Designing a nanobody against Cyclase

The target, Cyclase: MAYIYARHEVESYERWERVHEANAETRAAHGSLGSTVYRPTRGRDEAGTEVVLVVLEVADDRLDEMLAYSRSSELRETMEAAGVVGIRDSAVVEKVHEMDA

The starting nanobody, numbered sequentially along its chain: QVQLVESGGGPVEAGGSLRLSCAASGRTSDIQSMAWFRQAPGKEREFLSVLYLSSGRTSIADSVKGRFTMSRDPAKITVYLQMNGLKPEDTAVYYCAAYWWVEDDEGGLIYLLLDWGQGTQVTVSS

Backbone model:
């Protein structure tokens, strides 16, 4: 199981959420198994934008397909519609530990 | 490398108008959108507006809606901020910004990065 982490700066969380939900079938078609979304409630932020932290879960054998989709003009148009104005922190990550505590 | 040059700032009487402009040069083909921000002394930087170059769509912050509008010159990568009904509380340094796409060479990740202009001072006298 592979994971893609991205920190989005957005005009409006509510607009972003609607587009994120609307794009779910397209993400699944490119190998997404689901997403978990967080918003900061404390901490230092950039003024004038909202922040969304996204973790996509991707099938291991479809990671390259998802990455190709992420570079596509289709996704750029989707991100414009969602009001995304920043992606300055992103990584492909592996879940290496999980614990109840 | 994107260079941003702001102009049009200066002193203005309350109730007056100013038009700021920002010209982008350099590698402008990857610019997704351009935006205006401002920062008053002792305050956090405030988002004002964004214009998406492909669609021409704009958004404007509630605090200035009805008074400020954003537009572009379709022949150049130049955006404008028309500011009407100016108030002393609009006194600030106004910044142009450009958001542009970058693809990661090795990992295939995509980024959307931000460049800033140097700012132009707007001073609204009562």
């Amino acid at each position: 199981m592979a994971y893609i982490y991205a920190r989005h700066e957005v005009e409006s969380y509510e607009r972003w959420e609607r587009v994120h939900e609307a794009n779910a079938e397209t993400r699944a078609a490119h190998g997404s198994l689901g997403s978990t979304v967080y918003r900061p409630t404390r901490g230092r932020d950039e003024a004038g934008t909202e922040v969304v932290l996204v973790v996509l879960e991707v099938a291991d054998d479809r990671l390259d397909e998802m990455l190709a989709y992420s570079r596509s003009s289709e996704l750029r148009e989707t991100m414009e519609a969602a009001g995304v104005v920043g992606i300055r922190d992103s990584a492909v990550v592996e879940k290496v530990h999980e614990m109840d505590a | 490398q994107v260079q941003l040059v702001e102009s049009g700032g200066g002193p203005v009487e309350a109730g007056g108008s100013l038009r700021l402009s920002c010209a982008a040069s350099g590698r402008t083909s990857d610019i997704q959108s351009m935006a205006w921000f401002r920062q008053a002394p002792g305050k956090e930087r405030e988002f004002l507006s964004v214009l998406y170059l492909s669609s021409g769509r704009t958004s404007i912050a509630d605090s200035v809606k009805g008074r400020f509008t954003m537009s572009r010159d379709p022949a150049k990568i130049t955006v404008y901020l028309q500011m009407n009904g100016l108030k002393p509380e609009d006194t600030a340094v106004y910044y142009c910004a450009a958001y542009w796409w970058v693809e990661d060479d090795e990992g295939g990740l995509i980024y959307l990065l931000l460049d800033w202009g140097q700012g132009t001072q707007v001073t609204v006298s009562s």

All structures and outcomes here are model predictions, not experimental measurements.

1. Our first mutant, Ser33Val + Leu109Val, is strongly disfavored by the calculation. In CDR1, Val33 rests against target Val85, which serine only grazed. In CDR3, the shorter Val109 gives up leucine's contact with target Ala91, and both a salt bridge to target Arg76 and a hydrogen bond to target Arg71 disappear nearby. The starting design remains the incumbent, our best so far.

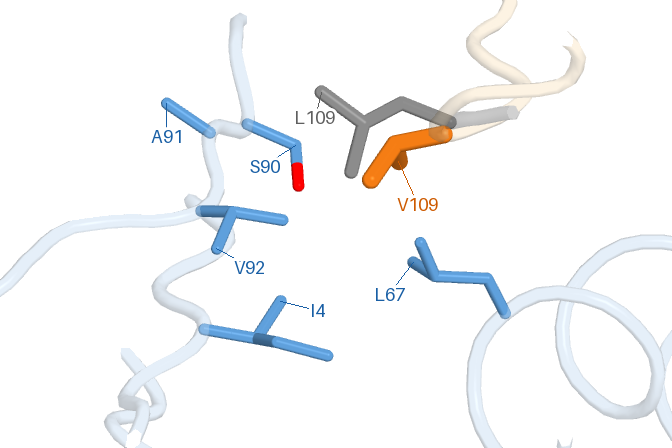
Leu109Val near target Leu67, Ser90, Ala91 and Val92, with the old side chain gray, the new one orange and target residues blue. Here and below, any dashes link polar atoms that lie close in one sampled model; the description keeps to bonds found in a majority of the models.

2. Ser33Trp + Gly108Glu brings a large predicted loss. The model cannot place this mutant reliably, so we have no new contacts to read. Tryptophan may be too bulky beside target Val85, or glutamate may disturb CDR3 where Gly108 makes a backbone hydrogen bond to target Arg71.

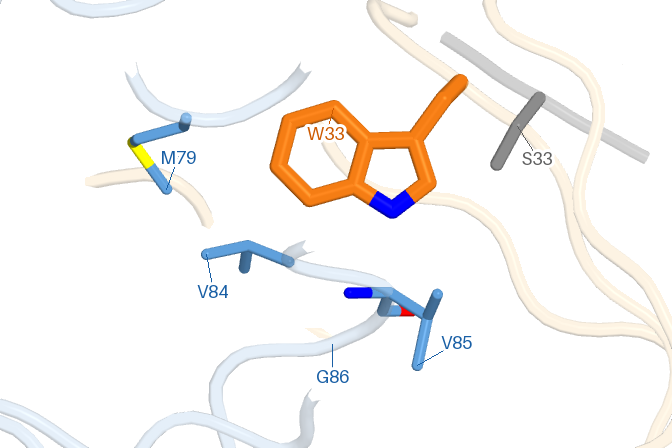
Ser33Trp with target Met79, Val84, Val85 and Gly86.

3. Tyr99Arg + Tyr111Gly, both in CDR3, ranks far below the incumbent. Arg99 still touches target Val85 and adds a hydrogen bond to its backbone. Glycine, however, cannot replace Tyr111's packing along target Ile87, Arg88 and Ser90, and the backbone hydrogen bond between binder Leu112 and target Ile87 breaks. The loop probably loses its hold on this strand.

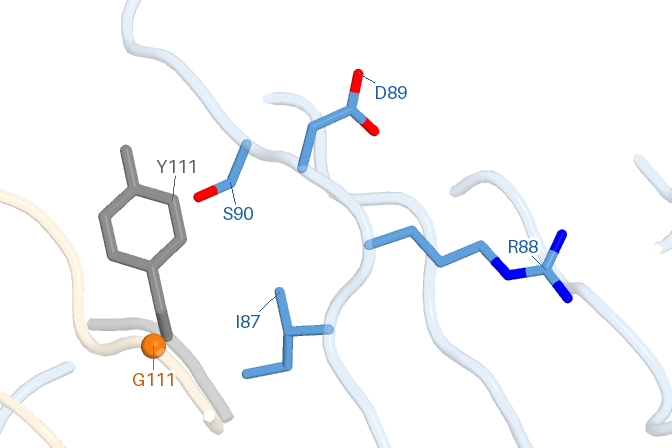
Tyr111Gly beside target Ile87, Arg88, Asp89 and Ser90.

4. Tyr52Lys + Gly107Phe is predicted to be severely deleterious, and no dependable complex emerges. In CDR2, Tyr52 hydrogen-bonds to target Glu11 and lies against target Glu80; lysine suits their charge but lacks the flat ring. Phenylalanine adds bulk to CDR3 near target Leu67. Either could be responsible.

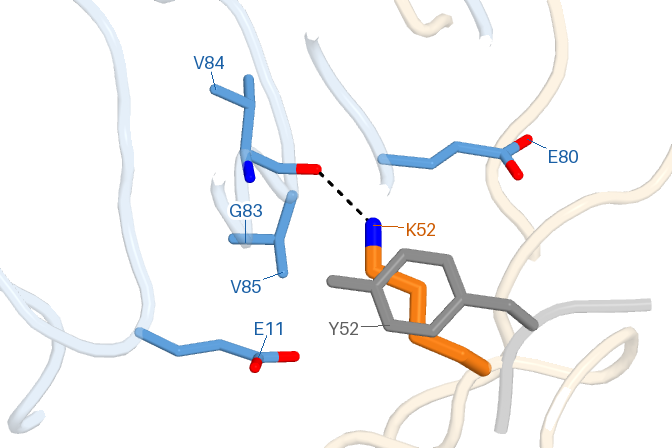
Tyr52Lys among target Glu11, Glu80, Gly83, Val84 and Val85.

5. Gln32Tyr + Leu112Ile comes out ahead in the prediction. In CDR1, Tyr32 keeps glutamine's hydrogen bond to the backbone of target Val84 and adds packing against target Met79 and Val85. In CDR3, Ile112 touches fewer residues than leucine but preserves the backbone bond to target Ile87, and its branched shape plausibly suits strand pairing. Although binder Tyr111 loosens, both changes enter the new incumbent.

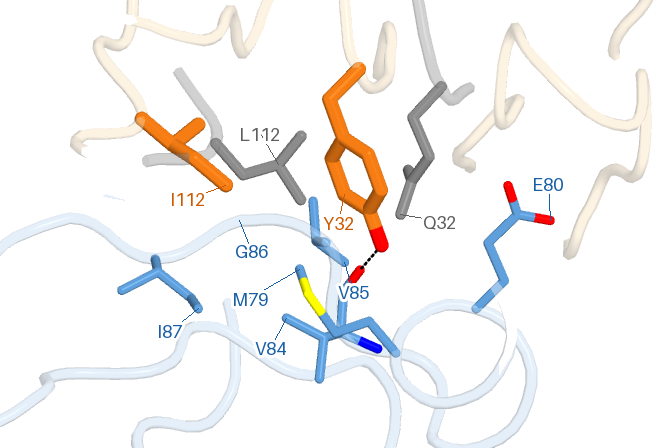
Gln32Tyr and Leu112Ile with target Met79, Glu80 and Val84 through Ile87.

6. Ile110Pro + Tyr111Leu gives a predicted gain. Pro110 trades contact with target Arg71 for Ser70, retaining the backbone hydrogen bond to target Ser90. Leu111 settles against target Asp89 and Ser90, where tyrosine had become only loosely engaged, and binder Leu109 now reaches target Ile4. A stiffer, better seated CDR3 is a reasonable interpretation. We carry both changes forward.

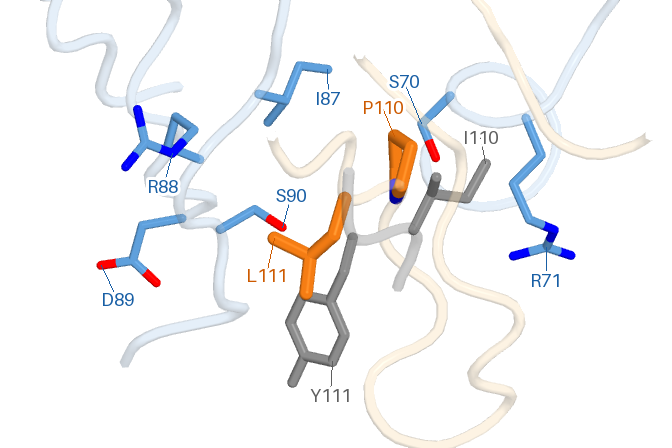
Ile110Pro and Tyr111Leu with target Ser70, Arg71 and Ile87 through Ser90.

7. Gly107Thr + Leu114Pro ranks higher than the incumbent and replaces it. Direct contacts explain little: Thr107 only brushes target Leu67 and Ser90 through Val92, while Pro114 lies against target Arg88 as leucine did. Both changes restrict the backbone and may steady CDR3. Elsewhere, binder Tyr52 gains a hydrogen bond to the backbone of target Gly83.

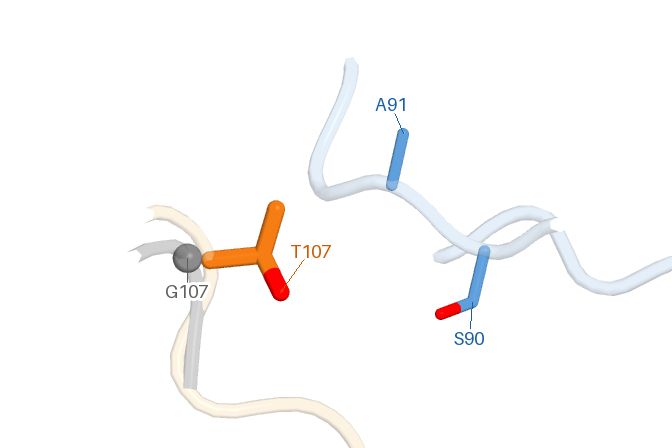
Gly107Thr near target Ser90 and Ala91.

8. Ser54Arg + Leu109Trp is predicted to be neutral, so the incumbent stays. In CDR2, Arg54 forms a salt bridge with target Glu77 but approaches the like charge of target Arg76. Trp109 reaches target Leu56, Met66, Leu75 and Ile87, while surrendering leucine's contacts with target Leu67, Ala91 and Val92. These exchanges may simply cancel.

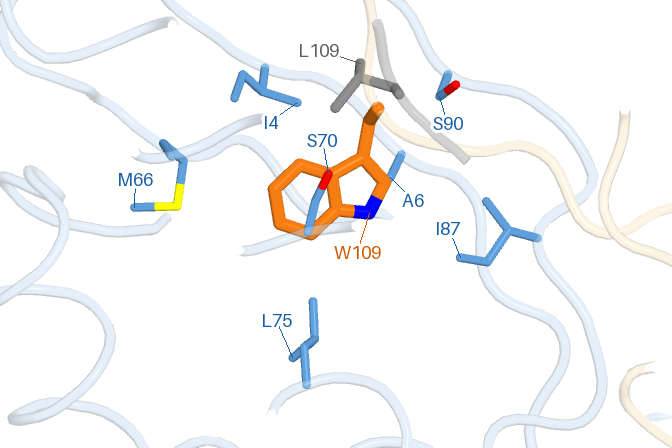
Leu109Trp among target Ile4, Met66, Ser70, Leu75, Ile87 and Ser90.

9. Ile31Leu + Ser54Asp comes out level in the prediction and is not kept. Leu31, in CDR1, makes a backbone hydrogen bond to target Arg76, which isoleucine scarcely reached. Asp54 forms a salt bridge with that arginine but sits near target Glu80. On this helix of mixed charge, either sign at binder position 54 seems to meet both attraction and repulsion.

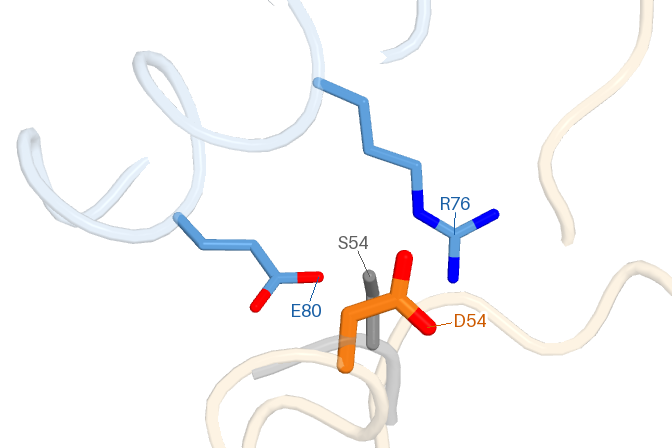
Ser54Asp with target Arg76 and Glu80.

10. With Ile112Glu + Leu113Ile, we see a predicted loss. Glu112 hydrogen-bonds to the backbone of target Ile87, but the backbone-to-backbone pairing and the contact with target Gly86 are gone. Ile113 no longer holds against target Arg88. A carboxylate probably fits this largely nonpolar spot poorly, though the second change may share the cost.

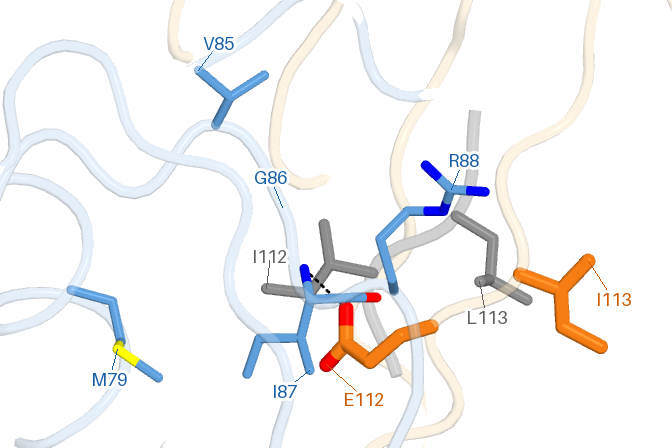
Ile112Glu and Leu113Ile with target Met79 and Val85 through Arg88.

11. Tyr99Leu + Leu113Trp is disfavored by the calculation. In the incumbent, Tyr99 hydrogen-bonds to target Glu9 and covers target Val85 and Gly86; leucine keeps only the Val85 contact. Trp113 leans on target Arg88 just as leucine did. The missing ring and hydroxyl at position 99 are the likelier explanation.

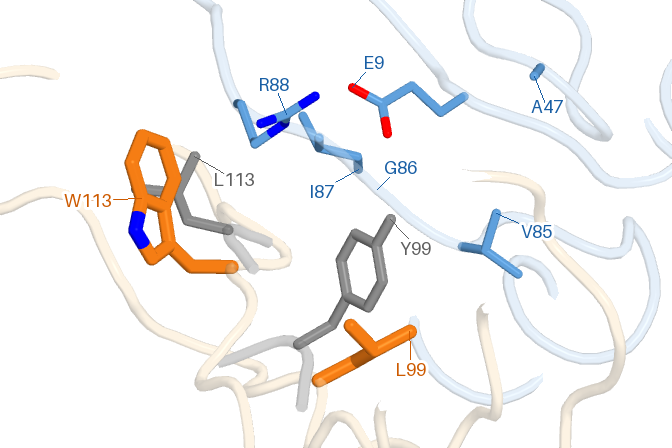
Tyr99Leu and Leu113Trp with target Glu9, Ala47 and Val85 through Arg88.

12. Tyr32Arg + Thr107Pro falls far behind in the prediction, with no trustworthy binding arrangement. The incumbent's Tyr32 spans target Arg76, Glu80, Val84 and Val85, so arginine would swap a well packed ring for a charge near Arg76. Proline could also bend CDR3 unfavorably where threonine touches lightly. We cannot separate these possibilities.

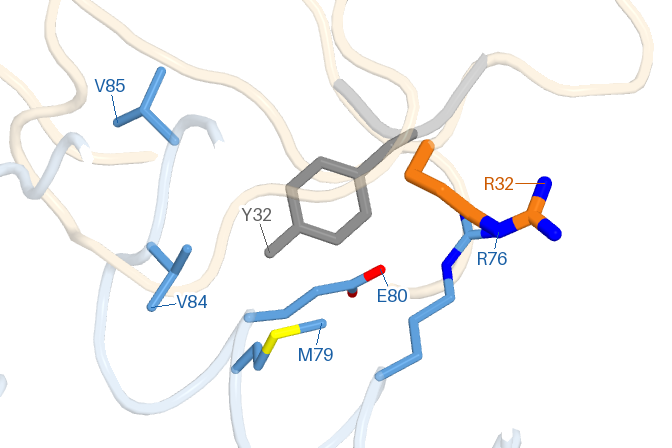
Tyr32Arg, laid onto the earlier design's pose, with target Arg76, Met79, Glu80, Val84 and Val85.

13. Ile112Phe + Pro114Ala ranks lower than the incumbent. Phe112 reaches target Met79 but loses target Gly86 and the backbone hydrogen bond to target Ile87. Ala114 lets go of target Arg88. As in mutant 10, the strand pairing fails, suggesting that position 112 needs the right shape as well as hydrophobicity.

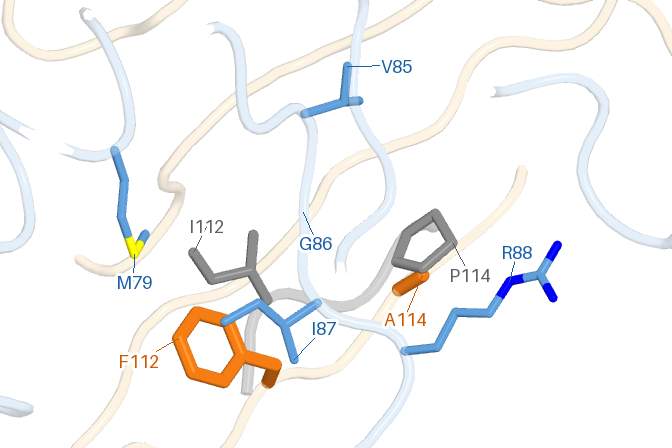
Ile112Phe and Pro114Ala with target Met79 and Val85 through Arg88.

14. For Tyr32Phe + Tyr99Arg, the predicted loss is large. Phe32 still lies against target Arg76 and Glu80, but without a hydroxyl it forfeits the hydrogen bond to the backbone of target Val84. Arg99 again bonds to the backbone of target Val85, yet abandons target Glu9 despite their opposite charges. Two polar anchors vanish together, and both may matter.

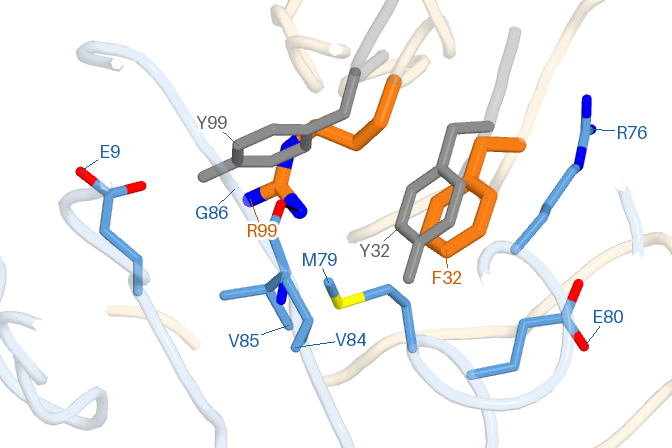
Tyr32Phe and Tyr99Arg with target Glu9, Arg76, Met79, Glu80 and Val84 through Gly86.

15. Tyr99Gly + Leu111Tyr is predicted to be deleterious. Gly99 retains none of tyrosine's contacts with target Glu9, Val85 and Gly86. The restored Tyr111 hydrogen-bonds to the backbone of target Ser90 and touches target Arg88, but leaves target Ile87. Every replacement of Tyr99 has accompanied a loss, which points toward that position without isolating it.

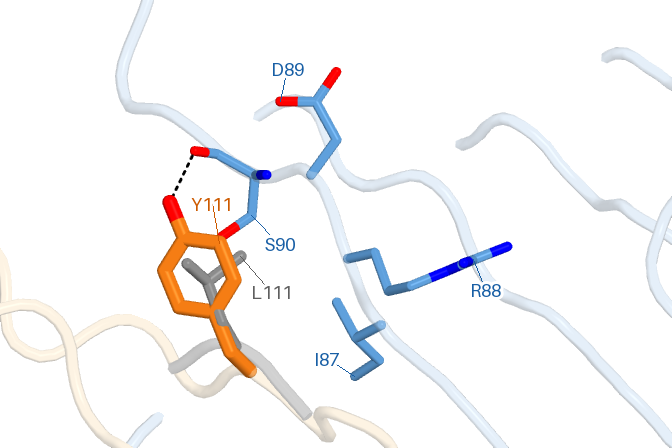
Leu111Tyr beside target Ile87, Arg88, Asp89 and Ser90.

16. The calculation heavily disfavors Ser33Arg + Ser59Phe. Arg33 shifts serine's hydrogen bond from the backbone of target Val85 to that of Val84. In CDR2, Phe59 touches target Glu11 but cannot make serine's hydrogen bonds to it and to target Arg15. Binder Phe47 and Val50 also lose target Glu11, suggesting that the larger side chains crowd this region.

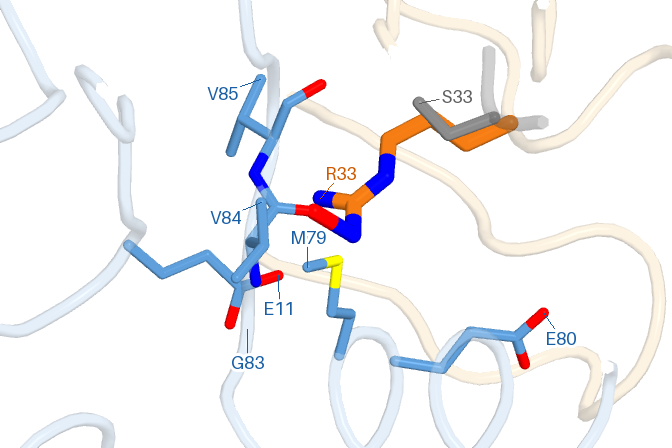
Ser33Arg with target Glu11, Met79, Glu80 and Gly83 through Val85.

The best design overall is mutant 7, which ranks far above the start and has a confidently predicted interface. It carries Gln32Tyr + Gly107Thr + Ile110Pro + Tyr111Leu + Leu112Ile + Leu114Pro.

Its sequence: QVQLVESGGGPVEAGGSLRLSCAASGRTSDIYSMAWFRQAPGKEREFLSVLYLSSGRTSIADSVKGRFTMSRDPAKITVYLQMNGLKPEDTAVYYCAAYWWVEDDETGLPLILPDWGQGTQVTVSS

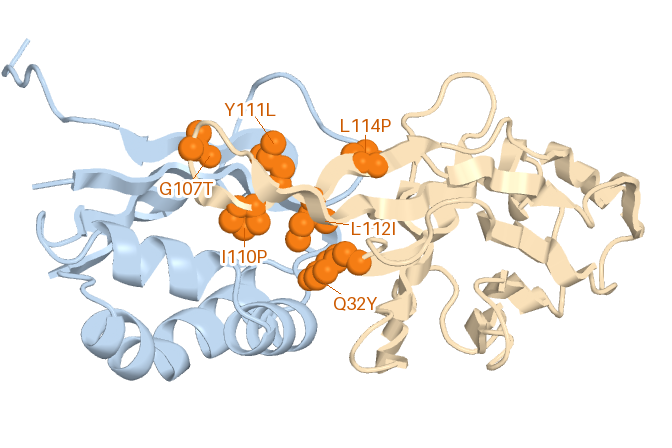
The whole final complex, with the target pale blue, the binder pale orange and the side chains that differ from the start as orange spheres.

So what does Cyclase want from a binder? Because the changes came in pairs, our assignments to single positions are inferences. The predictions favor a CDR3 that follows the target strand from Val85 to Val92, with backbone hydrogen bonds to Ile87 and Ser90. On the binder, that means aliphatic side chains at 109 and 111 through 113, notably isoleucine at 112, with prolines at 110 and 114 and threonine at 107. Binder Trp101 covers the adjacent target helices at Arg71, Arg76 and Met79.

They also favor three binder tyrosines that combine packing with a hydrogen bond: Tyr32 to the backbone of target Val84, Tyr52 to target Glu11 and Gly83, and Tyr99 to target Glu9. Small polar serines suit binder positions 33 and 59.

The predictions argue against enlarging those serines, replacing those tyrosines, putting glycine at binder position 111, phenylalanine or proline at 107, or a charge or ring at 112. A charge at binder position 54 shows no net benefit. Above all, they favor keeping the strand pairing and the tyrosine anchors intact, since new contacts elsewhere do not make up for losing them.